Biochemist: The target is a bacterial PIN domain-containing protein: MIKLFLDANILFSAAYRENAGLAKLWKLSHIKLVSSDYAIMEAERNLREQHQLQRLKMLTHSLDVITFAYNDSLIPNDIKLSAKDRPILAAAIAAKANFLITGDRDFEHLFGKKILGVTILTPSVYFSDCQ

The starting nanobody, numbered sequentially like the target: QVKLQESGGGLVQPGESLTLSCAVSVRKTFIFEMGWYRQAPGKQREMVASIFSEGDTDYLDSVKGRFTVSRDNTKNTVKLQMNSLKPEDTAIYYCNANLKLDSRYNNYWGQGTQVTVSS

Structural biologist: Every structure and binding outcome here is computed rather than measured.

Biochemist: Is F52D/S103K/Y105F favourable for binding? Binder Phe52 rests against target Arg17, Ser103 grazes target Asn46 and Lys84, and Tyr105 lies against target Phe12 and Asn46.

Structural biologist: No, it is predicted to be very unfavourable. No reliable binding mode emerges, and with the edits made together, I cannot single one out.

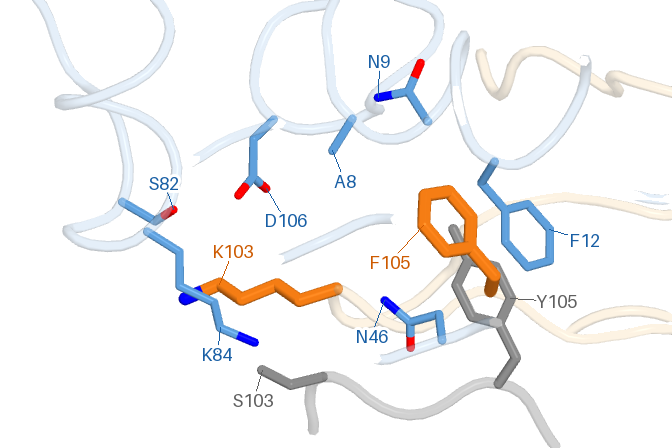
Y105F and S103K near target Phe12, Asn46 and Lys84, with old side chains gray, new ones orange and target residues blue. In every panel, a dashed line is a polar contact in that particular model; only those that persist from model to model count as bonds in the text.

Biochemist: How would Y105F alone, in CDR3, change the interaction with target Phe12 and Asn46?

Structural biologist: It would greatly strengthen predicted binding, so this mutant becomes the parent. Phe105 keeps both contacts and adds a backbone hydrogen bond to Asn46, while binder Lys100 gains a salt bridge with target Asp104. Shedding the hydroxyl may let the ring settle better against this partly nonpolar patch.

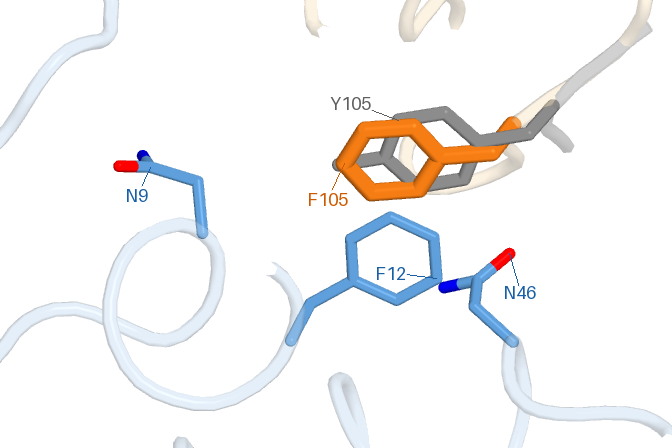
Y105F beside target Asn9, Phe12 and Asn46.

Biochemist: Would F52D make a stronger or weaker binder? In this parent, the CDR2 ring contacts target Tyr16 and Arg17.

Structural biologist: Much weaker, by prediction, with no dependable placement. Aspartate might seem a natural partner for arginine, but here it apparently cannot replace the ring's broad contact.

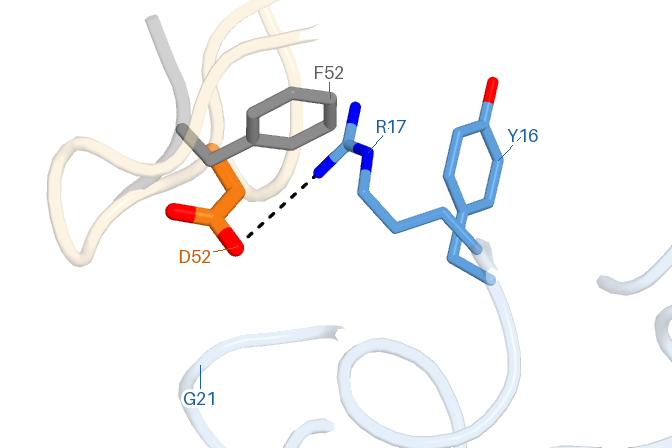
F52D near target Tyr16, Arg17 and Gly21.

Biochemist: Where does S103N land relative to the parent? Binder Ser103 hydrogen-bonds through its backbone to target Asn46.

Structural biologist: Far below it in the predictions. Asn103 keeps that bond and reaches target Lys84, but binder Lys100 loses its salt bridge to target Asp104. The larger side chain may shift CDR3, though the contacts don't fully explain the drop.

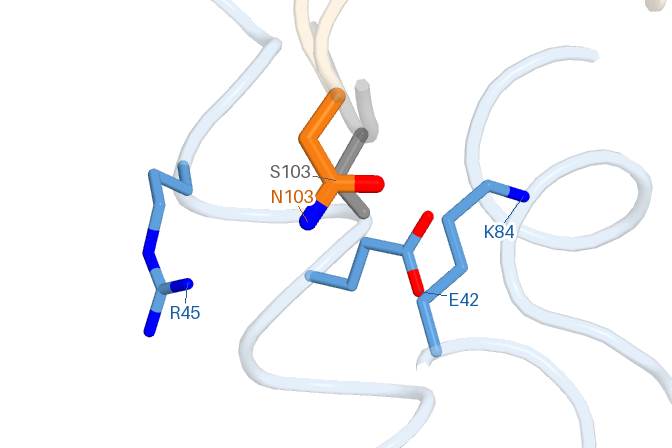
S103N among target Glu42, Arg45 and Lys84.

Biochemist: Should F52D/E54F/D58R go into affinity maturation? In CDR2, Phe52 touches target Tyr16 and Arg17, Glu54 pairs with Arg17 and touches target Leu22, and Asp58 has no consistent partner.

Structural biologist: Yes, it seems to boost predicted binding and becomes the parent. Phe54 nestles among target Ile10, Ser13, Leu22 and Pro123, a largely hydrophobic patch that should suit a ring. Asp52 makes no lasting contact, and Arg58 lies against Arg17 despite their like charges.

Binder Glu33 now pairs with Arg17, and binder Asn76 hydrogen-bonds to target Arg105. Binder Asp56 and Lys100 lose their salt bridges to Arg17 and target Asp104, and binder Lys28 leaves target Glu108. No edit earns sole credit, but the cost of F52D evidently depends on its neighbours.

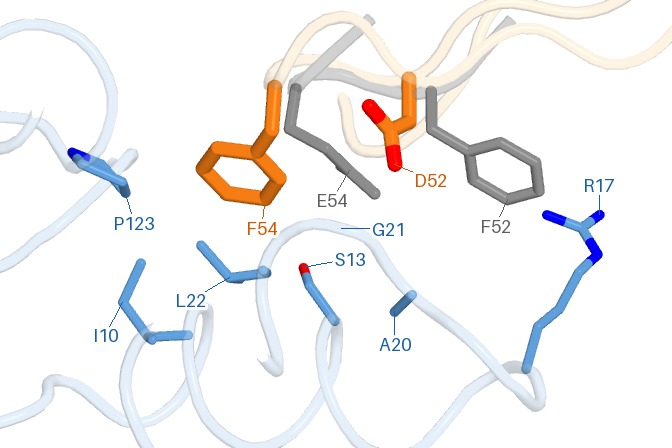
E54F and F52D with target Ile10, Ser13, Arg17, Leu22 and Pro123.

Biochemist: Assess whether F30Y/F32G/R58W damages binding. In CDR1, Phe30 covers target Asn9 and Gly103, and Phe32 covers target Phe12, Ser13 and Tyr16. Binder Arg58 adjoins target Arg17.

Structural biologist: It does; predicted binding suffers badly, and no convincing complex forms. Stripping away the Phe32 ring is a plausible cause, but either other edit could contribute.

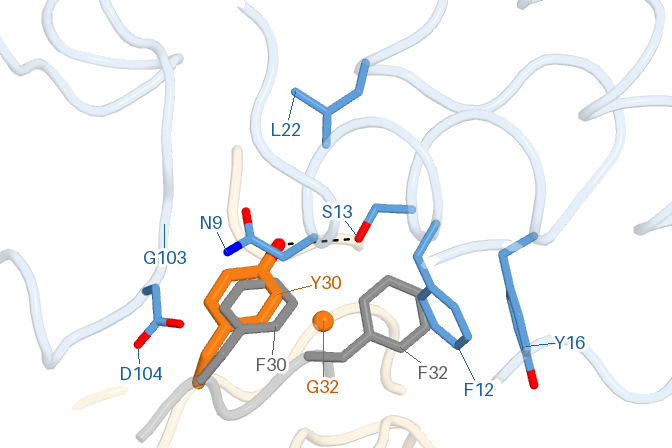
F30Y and F32G near target Asn9, Phe12, Tyr16 and Gly103.

Biochemist: Is F54Y/N98I/S103L a favourable change? Binder Phe54 occupies the patch around target Leu22, Asn98 brushes target Tyr16, and Ser103 bonds to target Asn46.

Structural biologist: No, the prediction is strongly unfavourable, with the binding mode unresolved. A hydroxyl may suit that patch poorly, or leucine may crowd CDR3; this mutant doesn't separate the edits.

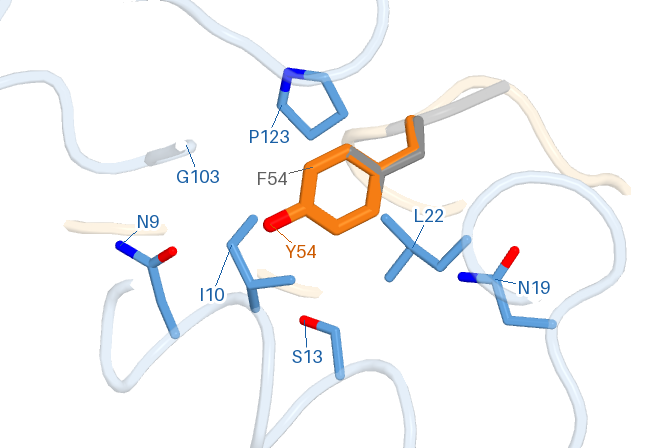
F54Y near target Ile10, Ser13, Leu22 and Pro123.

Biochemist: How would R58G change the interaction? Binder Arg58 puts a positive charge right beside target Arg17.

Structural biologist: It would weaken predicted binding sharply, leaving no trustworthy pose. Arginines can stack despite their charges, so that contact may outweigh the repulsion. Glycine could also loosen the binder's backbone.

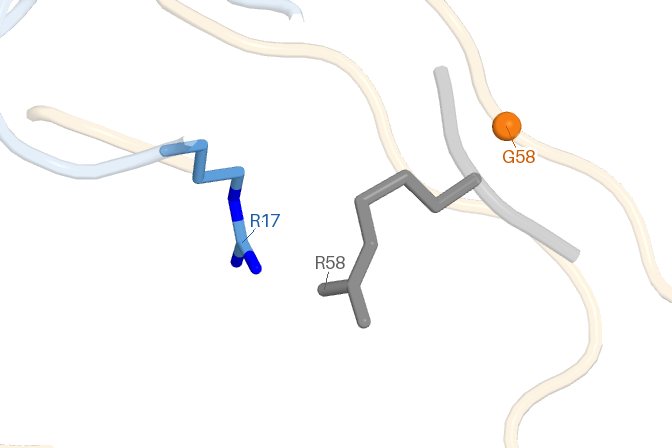
R58G beside target Arg17.

Biochemist: Would you call D56Q/R58L/R104K stronger or weaker? Binder Asp56 hydrogen-bonds to the backbone of target Gly21, and Arg58 meets target Arg17. Binder Arg104 bonds to the backbone of target Arg45, close to target Arg48.

Structural biologist: Far weaker, as modelled, and its placement is uncertain. Several polar contacts are put at risk together, while lysine retains the positive charge near Arg48.

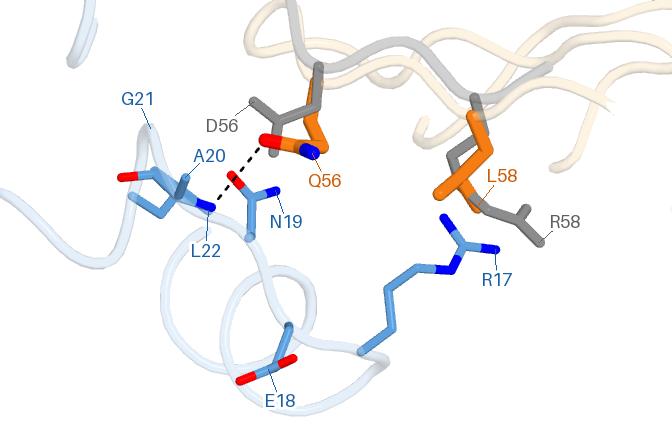
D56Q and R58L near target Arg17, Gly21 and Leu22.

Biochemist: Where does F54T land? The binder's ring sits among target Ile10, Ser13, Leu22 and Pro123.

Structural biologist: Far below the parent computationally, without a settled pose. Threonine is probably too small and polar to cover that patch, suggesting this parent depends on the ring.

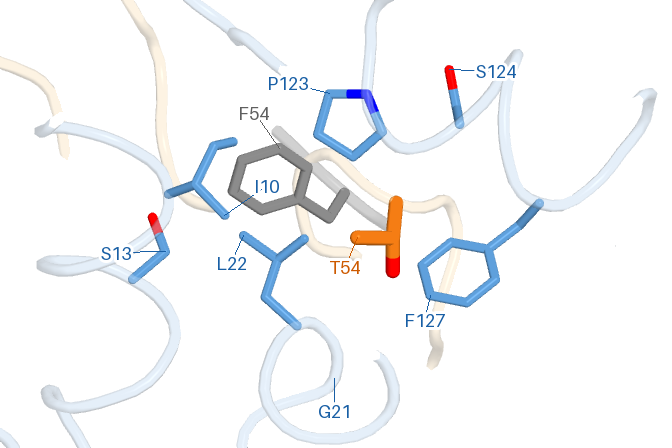
F54T with target Ile10, Ser13, Leu22 and Pro123.

Biochemist: Should R104L go into maturation? In CDR3, Arg104 has its hydrogen bond to target Arg45 and its like-charged neighbour, target Arg48.

Structural biologist: Yes, predicted binding improves, making this the parent. Leu104 merely skims target Asn46. However, binder Lys100 regains its salt bridge to target Asp104, binder Lys28 returns to target Glu108, and binder Ser103 meets target Glu42. Relieving repulsion probably lets CDR3 seat better, outweighing the lost hydrogen bond.

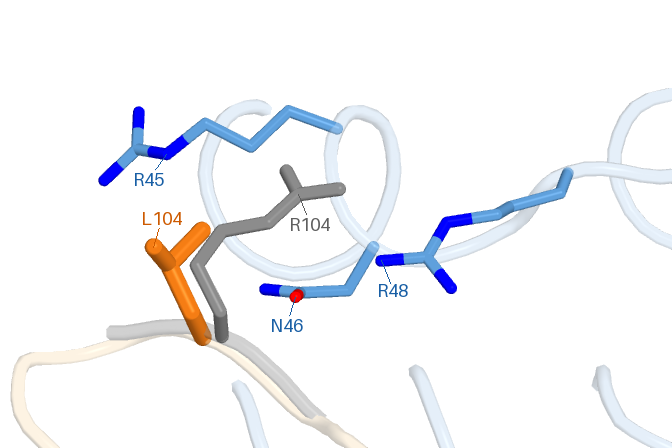
R104L near target Arg45, Asn46 and Arg48.

Biochemist: Assess whether F30H/K100T/D102E harms binding. Binder Phe30 contacts target Asn9, Gly103 and Asp104. Binder Lys100 hydrogen-bonds to Asn9 and bridges target Glu42 and Asp104, while binder Asp102 hardly reaches target Lys84.

Structural biologist: It does, severely, in the prediction, which finds no credible arrangement. Threonine lacks lysine's reach and charge for those acidic residues, though the other edits may share the blame.

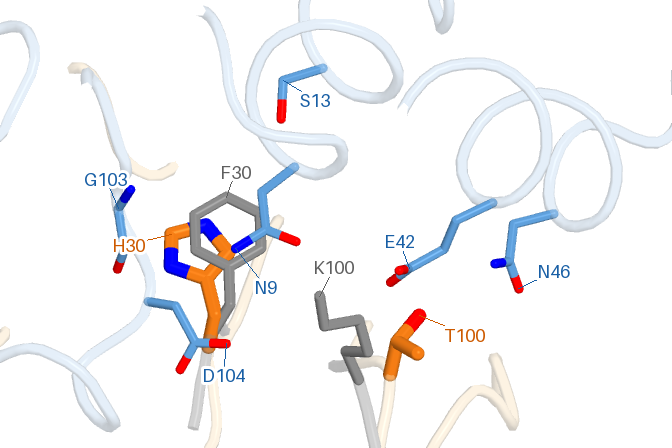
F30H and K100T overlaid on the parent's pose, near target Asn9, Glu42 and Asp104.

Biochemist: Is F30P/D56N/F105Q favourable? Binder Phe30 lies over target Asn9, Gly103 and Asp104, Asp56 bonds to target Gly21, and Phe105 engages target Phe12 and Asn46.

Structural biologist: No, it is computed to be much worse, with no clear binding mode. Losing aromatic surface in both CDR1 and CDR3 could explain that, and proline also constrains the backbone.

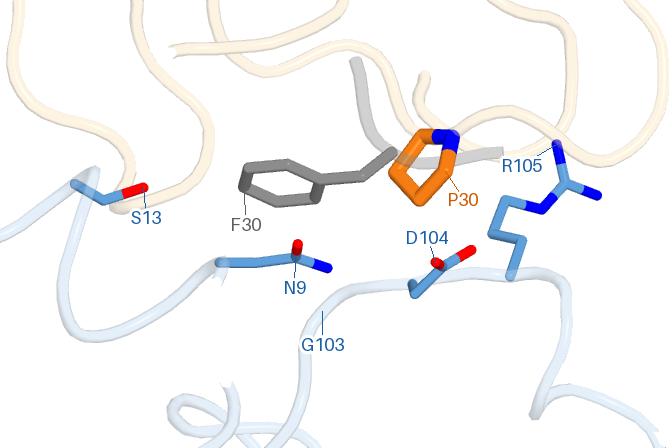
F30P overlaid on the parent's pose, near target Asn9, Gly103 and Asp104.

Biochemist: How would F54L/D56A/S103T change things? Binder Phe54 covers the patch around target Leu22, Asp56 bonds to target Gly21, and Ser103 contacts target Glu42 and Asn46.

Structural biologist: Predicted binding would weaken greatly, and the pose becomes unreliable. Leucine offers less surface than the ring, alanine's side chain cannot hydrogen-bond, and threonine adds a branch. Any of these could matter.

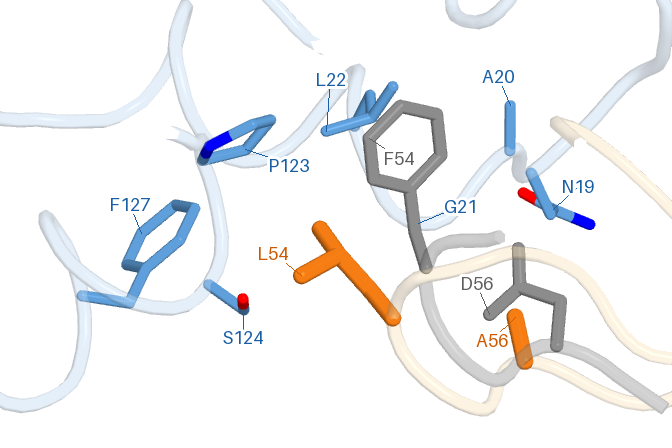
F54L and D56A near target Gly21, Leu22 and Pro123.

Biochemist: Is T29D/F30H/R58T stronger or weaker? Binder Thr29 lightly touches target Asp104 and Arg105, Phe30 covers target Asn9, Gly103 and Asp104, and Arg58 rests on target Arg17.

Structural biologist: Considerably weaker by prediction, with no well-defined complex. The new aspartate might repel Asp104, histidine is more polar than phenylalanine, and threonine may fall short of Arg17. Their effects remain entangled.

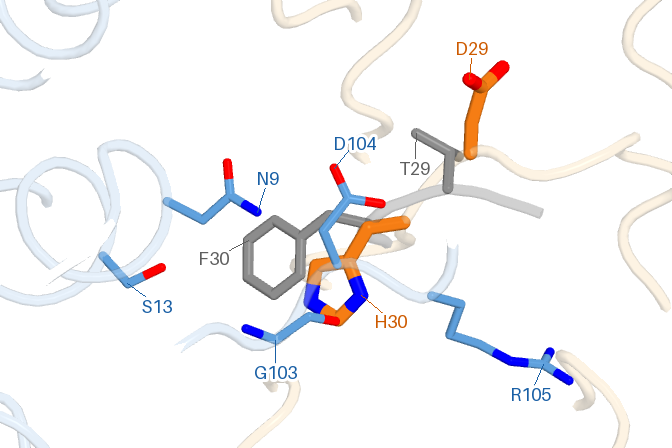
F30H and T29D overlaid on the parent's pose, near target Asn9, Asp104 and Arg105.

Biochemist: Which design comes out best overall?

Structural biologist: The one carrying F52D/E54F/D58R/R104L/Y105F. It is predicted to bind far better than the starting nanobody, with a confidently modelled interface.

Its sequence is: QVKLQESGGGLVQPGESLTLSCAVSVRKTFIFEMGWYRQAPGKQREMVASIDSFGDTRYLDSVKGRFTVSRDNTKNTVKLQMNSLKPEDTAIYYCNANLKLDSLFNNYWGQGTQVTVSS

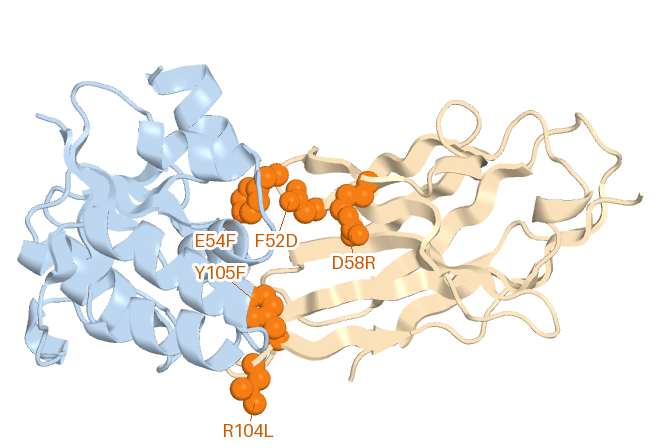
The final complex, with the target pale blue, the binder pale orange and side chains differing from the start as orange spheres.

Biochemist: What does this target want from a binder?

Structural biologist: The predictions favour phenylalanine at binder position 54, against the target's Ile10, Leu22 and Pro123, and at 105, against its Phe12 and Asn46. Binder Phe30 and Phe32 cover the surface around target Asn9 and Tyr16, although neither is changed alone.

Around these rings, they favour a long cation at binder position 100 for target Glu42 and Asp104, a small serine at 103, and uncharged leucine at 104. Binder Glu33 and Arg58 engage target Arg17, and binder Asp56 bonds to target Gly21. Binder Lys28 pairs with target Glu108, while framework Asn73 and Asn76 hold target Arg105.

They argue against shrinking Phe54, removing the Arg58 side chain, enlarging Ser103, or introducing Asp52 without its companion edits. Like charges need judging individually: the models favour removing the arginine near target Arg48, yet keeping the one that lies against target Arg17.